Target: DUF6794 domain-containing protein, from bacteria

Target sequence: MVDWNYPRTVDQAVERLISDLSLKDRVYVANLAREDLYLIHISLRSHIGQELGLWSGNKDLIESCRVMSGSPELRADQCPAVILEALWKKLRETHTLREVENKGFRQCGQ

Starting nanobody, numbered sequentially along the chain: QVQLQESGGGLVQAGGSLRLSCAASGNINVSQFRGWYRQAPGKEREFVAAIFYRGSTNYADSVKGRFTISRDNAKNTVYLQMNSLKPEDTAVYYCASNLLRYWGQGTQVTVSS

Predicted complex (target, then binder):
């Protein structure tokens, strides 16, 4: 079984997911409060499972999720939540990148 | 302002087909996430299908093989082709954008046995 191009770590998975989001979607996610994270879980869970091979036995990524969450029994169907929290945290860290891009639009008005 | 408008709903017999459209206006980029969700009476809204910025697609298990999401960038429109319709597909179908930030008004799909 060869899973050509599947990410093998949560960090790699997050970078792949960011590449699938427009700038507007990245900004939206970065500004979500923690209590609103369920919105991105609802919209992205199926994509994460399919795109990252979680439903197809991507054992390396599942193990990365287990290490990150501290949950050695974590099932594949629980991994999207770990990855989405990492995505959210990463996008919040790139707040400075978002400010740099916004400064490129001197005063867009909207 | 962003507006999403669904169309194409209606009454159809089981085994039939419908094509829903979601036209977007305003500052929506056609490459943004677009998804279809549905809500039957007394049920929570559930995921049906999505198309992502780079064009990948995902489907709920209950509709895989029967429904197809696609987009037409020139018309700023996303479609949901629904084939082999079943009575359990009866619901109001909603289009959503920006990871559920923007929603359409919904279009009723009713599948009679």
């Amino acid at each position: 079984m060869v899973d050509w191009n599947y990410p093998r770590t949560v960090d790699q998975a997050v970078e792949r997911l960011i590449s699938d989001l427009s700038l507007k979607d990245r900004v939206y996610v970065a500004n979500l409060a923690r209590e609103d994270l369920y919105l991105i879980h609802i919209s992205l869970r199926s994509h994460i499972g399919q795109e990252l091979g979680l439903w197809s036995g991507n054992k390396d990524l599942i193990e990365s999720c287990r290490v990150m969450s501290g949950s050695p029994e974590l099932r594949a169907d629980q991994c999207p939540a770990v990855i989405l929290e990492a995505l959210w945290k990463k996008l919040r860290e790139t707040h400075t990148l978002r400010e740099v891009e916004n400064k490129g639009f001197r005063q867009c008005g909207q | 302002q962003v507006q999403l408008q669904e169309s194409g709903g209606g009454l159809v017999q089981a085994g039939g087909s419908l094509r829903l459209s979601c036209a977007a206006s305003g500052n929506i980029n056609v490459s943004q996430f677009r998804g279809w969700y549905r809500q039957a009476p007394g049920k929570e809204r559930e995921f049906v299908a999505a198309i992502f910025y780079r064009g990948s697609t995902n489907y709920a298990d209950s509709v895989k093989g029967r429904f197809t999401i696609s987009r037409d960038n020139a018309k700023n429109t996303v479609y949901l082709q629904m084939n082999s319709l079943k009575p359990e597909d009866t619901a109001v179908y909603y289009c959503a954008s920006n990871l559920l930030r923007y929603w359409g008004q919904g279009t009723q799909v009713t599948v009679s046995s």

All structures and binding effects described here are predicted by computer, and none has been measured experimentally.

## Design 1: Asn27 and Asn58

Q: What happens when the nanobody takes N27D in CDR1 and N58L in CDR2?

A: The pair is predicted to weaken binding. In the template, the best design so far, Asn27's backbone hydrogen-bonds to target Lys24, while Asn58 lies against target Ser46 and His47 and hydrogen-bonds to the latter. Leucine's side chain cannot form such a bond, but the variant has no reliable pose, and neither substitution can be blamed alone.

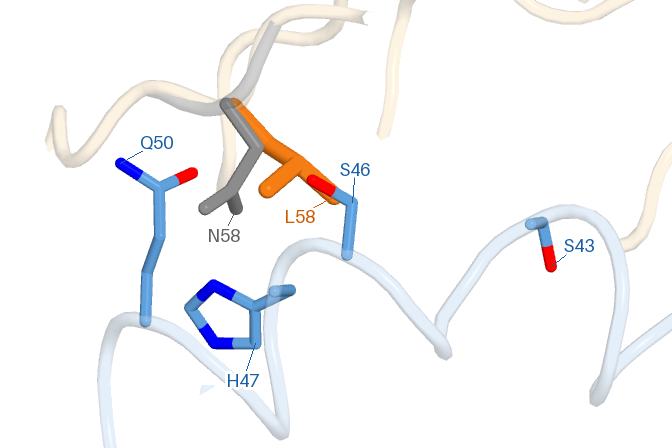
N58L laid onto the template's pose, with the old side chain gray, the new one orange and target Ser43, Ser46, His47 and Gln50 blue. These views use one predicted model apiece and draw its polar contacts as dashes; the text goes by what most predictions agree on, which may be fewer bonds.

## Design 2: Arg101

Q: How does R101D, a charge reversal in CDR3, fare?

A: It ranks worse. Arg101 rests against target Tyr28, and its long, positively charged side chain suits an aromatic ring. Short, negative aspartate probably cannot reproduce that contact, though the variant's placement is uncertain.

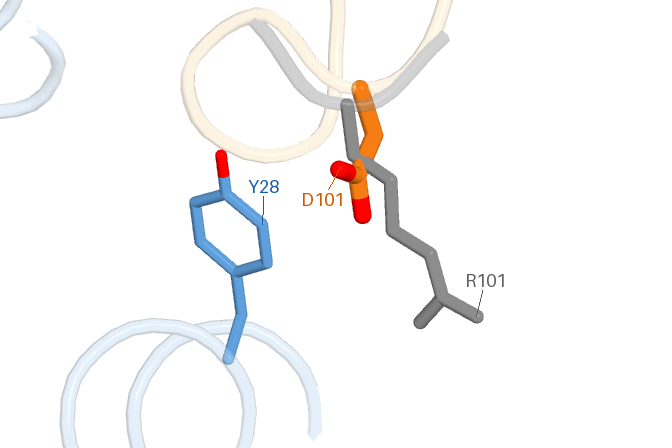
R101D beside target Tyr28.

## Design 3: Phe52

Q: What does F52G do in CDR2?

A: It comes out behind in the prediction, with no dependable pose. The Phe52 ring covers target Leu44 and His47. Glycine has no side chain, so it likely leaves that surface uncovered and loosens the loop.

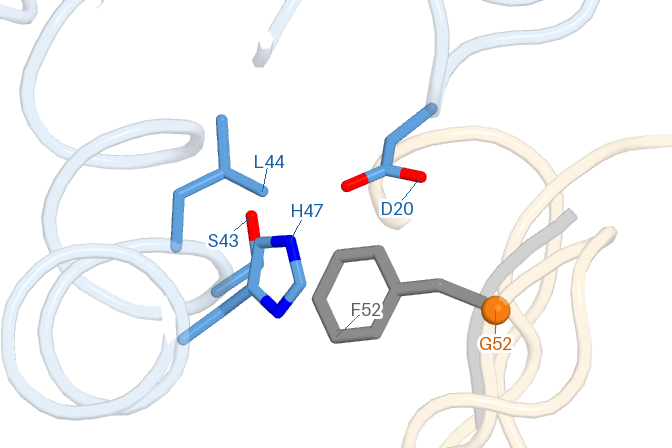
F52G on the template's pose, with target Asp20, Ser43, Leu44 and His47.

## Design 4: Asn98

Q: What is the effect of N98W in CDR3?

A: Binding is predicted to weaken. Asn98 only grazes target Lys24, Asp25 and Tyr28, but light contact need not mean spare room. Tryptophan may be too bulky here, although the modelled complex is too uncertain to show a clash.

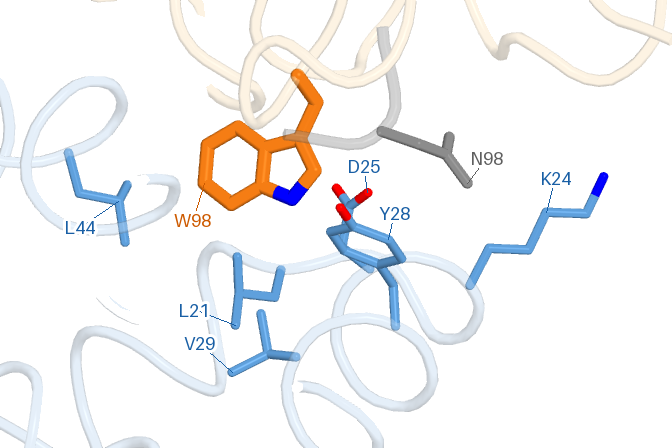
N98W among target Leu21, Lys24, Asp25, Tyr28, Val29 and Leu44.

## Design 5: Phe33

Q: What follows from F33Q in CDR1?

A: It is predicted to strengthen binding greatly, and this design becomes the template. Gln33 keeps the backbone hydrogen bond to target Asp25 but gives up phenylalanine's contact with target Ser43. In CDR3, Asn98 gains a hydrogen bond to Asp25, and Leu99 trades contact with Asp25 for the target's hydrophobic Ile40. Removing the ring seems to let CDR3 settle with better-matched partners, polar with polar and nonpolar with nonpolar.

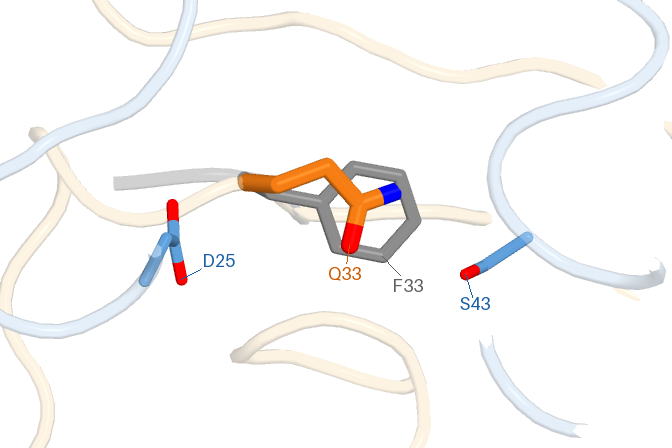
F33Q with target Asp25 and Ser43.

## Design 6: Gln32 and Gln33

Q: How do the neighbouring CDR1 substitutions Q32N and Q33R fare?

A: Together they rank far worse, and no trustworthy pose emerges. In the template, Gln32 lies along target Lys24 and Asp25, and Gln33's backbone bonds to Asp25. Asparagine shortens the reach, while arginine adds bulk and charge. Either could disturb this patch, even with an acidic partner available for the arginine.

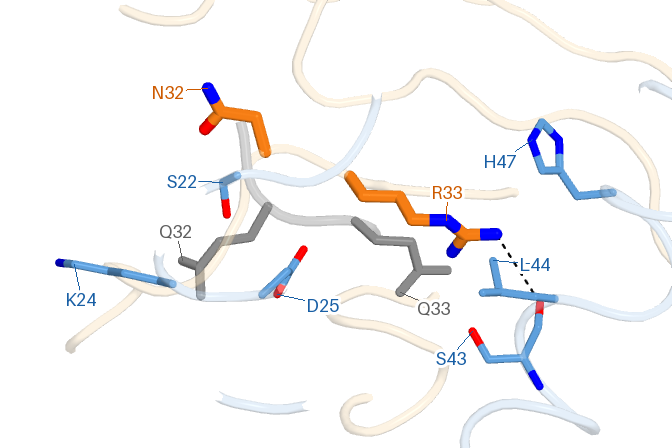
Q33R and Q32N near target Ser22, Lys24, Asp25, Ser43, Leu44 and His47.

## Design 7: Ser56 and Asn58

Q: What do S56T and N58S do in CDR2?

A: The design ranks about the same, so the template stays. Ser56 only brushes the target, whereas Thr56 hydrogen-bonds to target Asp20 and sits against Glu51. The shorter Ser58 still touches target Ser46 and His47, but loses asparagine's hydrogen bond to His47 and its contact with Gln50. The gains and losses may cancel.

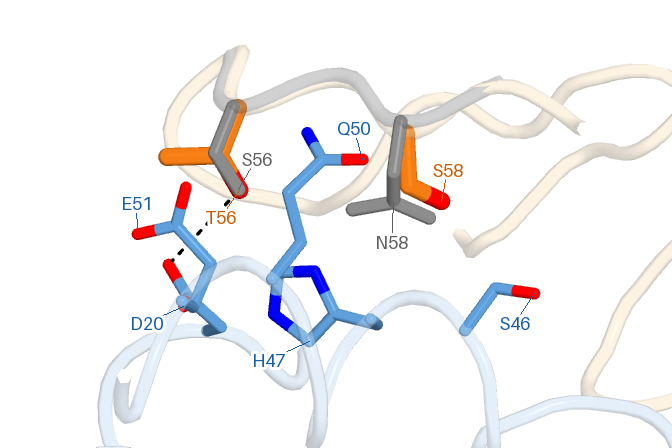
N58S and S56T with target Asp20, Ser46, His47, Gln50 and Glu51.

## Design 8: Gln32 and Arg54

Q: What comes of pairing Q32R in CDR1 with R54S in CDR2?

A: Predicted binding weakens sharply. Arginine at 32 would bring positive charge close to target Lys24, and serine is probably too short to keep Arg54's hydrogen bond to the backbone of target Ser19. The variant cannot be placed reliably, so both explanations remain tentative.

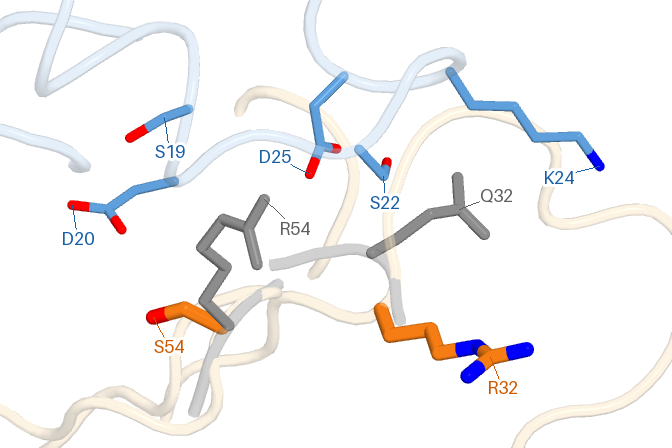
Q32R and R54S on the template's pose, with target Ser19, Asp20, Ser22, Lys24 and Asp25.

## Design 9: Tyr53 and Leu100

Q: How does the nanobody respond to Y53W in CDR2 with L100T in CDR3?

A: It comes out far behind in the prediction, and its pose shifts. Tyr53 lies over target Asp20, Leu21 and Ser22, with a backbone-to-backbone hydrogen bond to Asp20. Trp53 loses that bond and Ser22, reaching target Leu44 and His47 instead. Leu100 covers target Leu39, Ile42 and Ser43, whereas polar Thr100 hydrogen-bonds to target Tyr28.

The framework's Tyr37 and Phe47 find new contacts, but Gln33 loses its bond to target Asp25. The new arrangement apparently cannot repay what is lost, and either substitution could drive the shift.

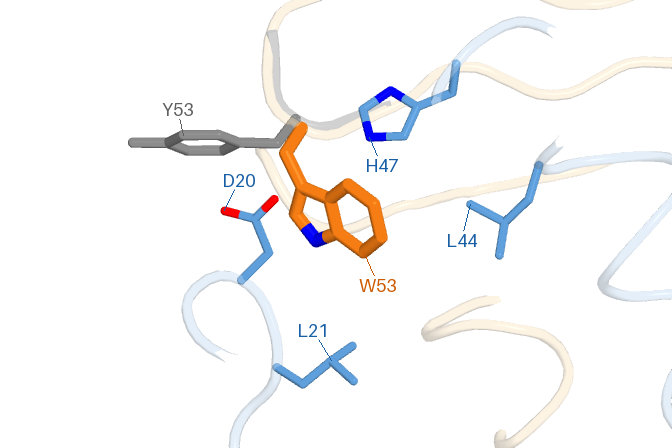
Y53W with target Asp20, Leu21, Leu44 and His47, the template laid onto the new pose.

## Design 10: Gln32

Q: What does Q32A do by itself in CDR1?

A: It ranks worse. Gln32 leans against target Lys24 and Asp25, while alanine's methyl group scarcely reaches Asp25. Losing that contact plausibly explains the drop.

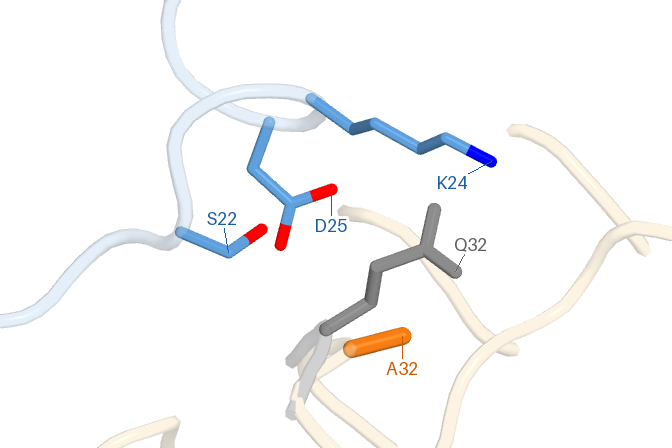
Q32A near target Ser22, Lys24 and Asp25.

## Design 11: Leu100

Q: What is the result of L100F in CDR3?

A: A large weakening of binding is predicted, and the pose becomes uncertain. Leu100 fits against target Leu39, Ile42 and Ser43. Phenylalanine is also hydrophobic, but larger and flat, which suggests that this patch selects for shape as well as nonpolar character.

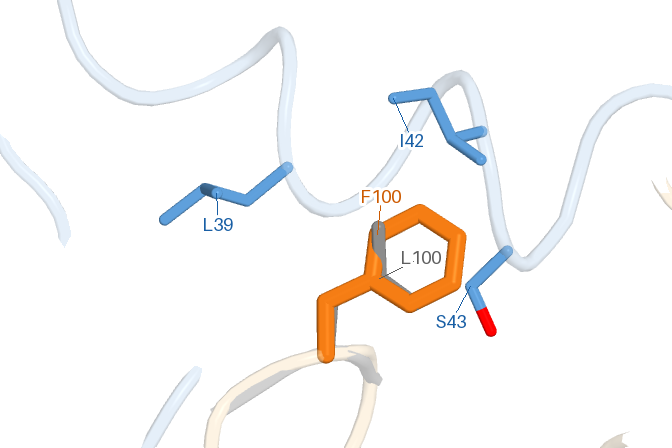
L100F with target Leu39, Ile42 and Ser43.

## Design 12: Tyr53

Q: How does Y53S in CDR2 compare with the template?

A: It ranks far worse and yields no convincing pose. Serine retains a hydroxyl and could in principle keep the backbone bond to target Asp20. It lacks the ring that spans target Asp20, Leu21 and Ser22, so that broad contact is probably what matters.

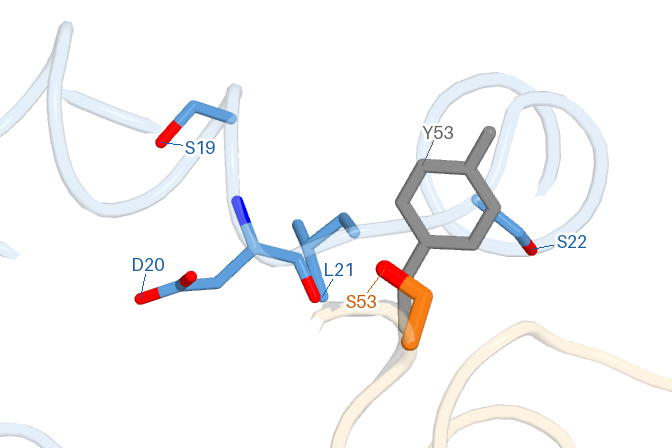
Y53S on the template's pose, with target Ser19, Asp20, Leu21 and Ser22.

## Design 13: Gln32 and Asn98

Q: What happens when Q32A in CDR1 is combined with N98S in CDR3?

A: The pair comes out ahead in the prediction and becomes the template. Ala32 only skims target Ser22 and Asp25. Ser98 keeps the hydrogen bond to Asp25, although it and Leu99 no longer rest on target Tyr28. Nearby, the nanobody's Phe52 gains contact with target Asp20.

Because Q32A alone ranks worse, the benefit points to N98S, at least alongside Ala32. Serine may supply the same bond with less crowding.

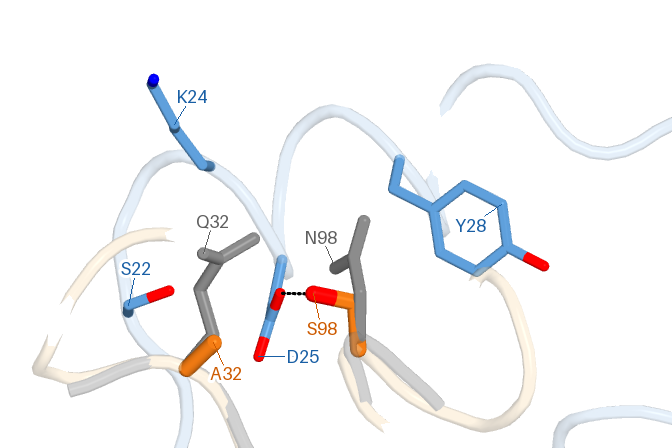
N98S and Q32A with target Ser22, Lys24, Asp25 and Tyr28.

## Design 14: Arg54 and Leu99

Q: What do R54E in CDR2 and L99N in CDR3 do together?

A: They are predicted to weaken binding greatly, leaving no reliable pose. Arg54 touches target Ser19, and glutamate would put negative charge near target Asp20. Leu99 nestles among target Leu21, Ile40, Ser43 and Leu44, a mostly hydrophobic site ill suited to asparagine. Either could account for the loss.

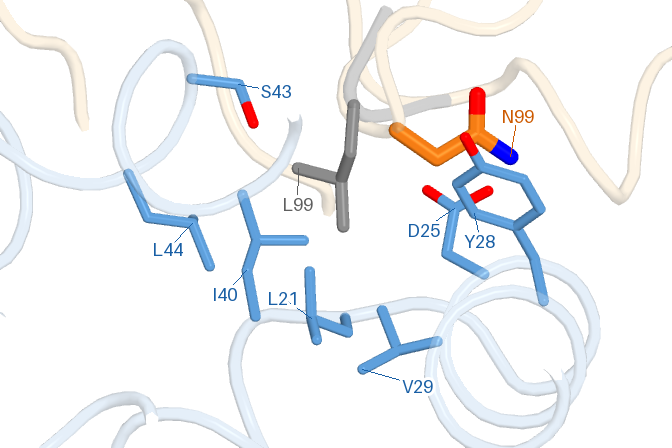
L99N on the template's pose, among target Leu21, Asp25, Tyr28, Val29, Ile40, Ser43 and Leu44.

## Design 15: Ser98

Q: What is the effect of S98G in CDR3?

A: The design falls far behind in the prediction. Gly98 loses serine's hydrogen bond to target Asp25 and hardly meets Asp25 or Tyr28. The nanobody's Asn27 and Asn58 gain hydrogen bonds and Leu99 reaches Asp25, but Phe52 loses target Leu21 and Leu100 loses target Leu39. The serine hydroxyl seems to anchor CDR3, and glycine may also make the loop too flexible.

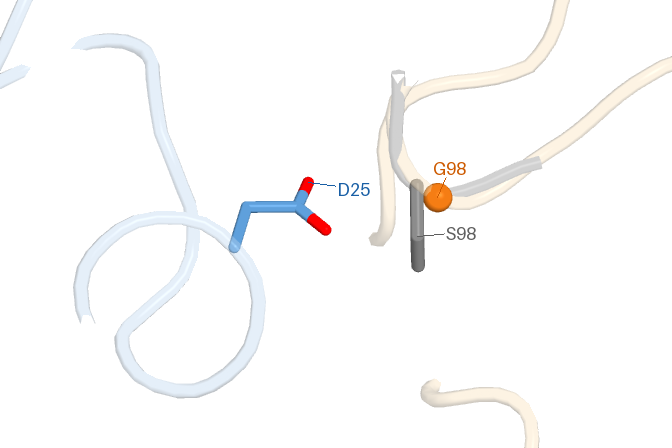
S98G beside target Asp25.

## Design 16: Phe52 and Arg101

Q: How do F52T in CDR2 and R101V in CDR3 fare?

A: This design ranks far worse, and its placement is unresolved. In the template, Phe52 spans target Asp20, Leu21, Leu44 and His47, and Arg101 lies against target Tyr28. Both replacements are short and branched and probably lack the reach. That agrees with designs 2 and 3, though the separate effects here are unknown.

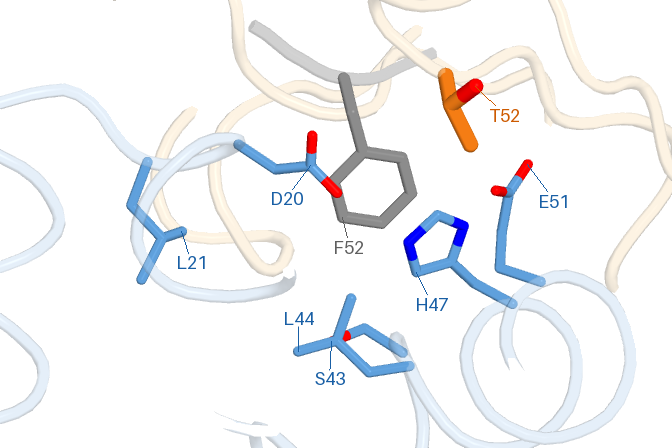
F52T with target Asp20, Leu21, Ser43, Leu44, His47 and Glu51.

## Design 17: Asn29

Q: What does N29D do in CDR1?

A: Predicted binding is essentially unchanged, and the template stays. Asn29 makes only glancing contact with target Lys24, whereas Asp29 settles against it. The opposite charges suit each other, but such a pairing may be worth little if it is exposed to water.

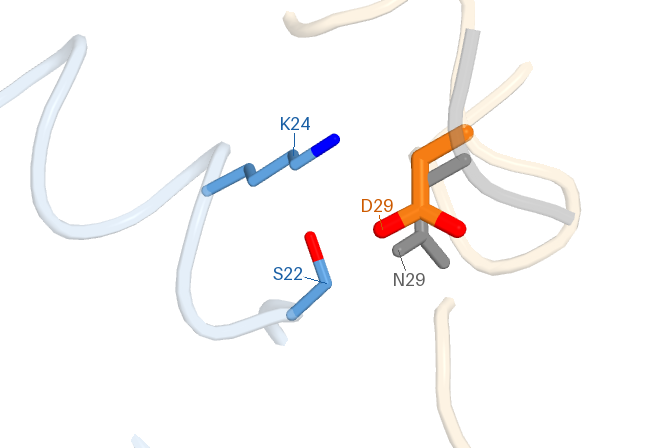
N29D near target Ser22 and Lys24.

## What this target wants

The best design overall is design 13, which carries Q32A, F33Q and N98S. It ranks far better than the starting nanobody, and its interface is predicted with confidence.

Final sequence: QVQLQESGGGLVQAGGSLRLSCAASGNINVSAQRGWYRQAPGKEREFVAAIFYRGSTNYADSVKGRFTISRDNAKNTVYLQMNSLKPEDTAVYYCASSLLRYWGQGTQVTVSS

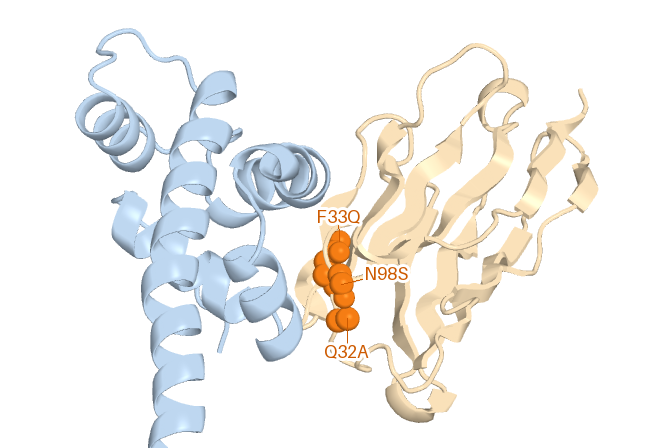
The final complex, with the target pale blue, the nanobody pale orange and the side chains that differ from the start as orange spheres.

The predictions favor leucines at nanobody positions 99 and 100, against the target's hydrophobic Leu21, Leu39, Ile40, Ile42 and Leu44, though position 99 is never changed alone. They also favor rings in CDR2: Phe52 over target Leu44 and His47, and Tyr53 along the target's Asp20 to Ser22 stretch.

Target Asp25 is the apparent polar anchor. It bonds to the backbone of nanobody position 33, where glutamine is preferred to phenylalanine, and to position 98, where a small hydrogen-bond donor does best. Ala32 is supported only together with Ser98. Arg101 against target Tyr28 is worth keeping, while Arg54 at target Ser19 and Asn58 at target Ser46 and His47 contribute contacts whose individual value is untested.

The predictions argue against stripping the CDR2 rings, putting bulky aromatics at 98 or 100, using glycine at 98 or making 101 acidic. Above all, they favor keeping the hydrophobic fit and the bonds to Asp25 intact, since new contacts elsewhere do not make up for their loss.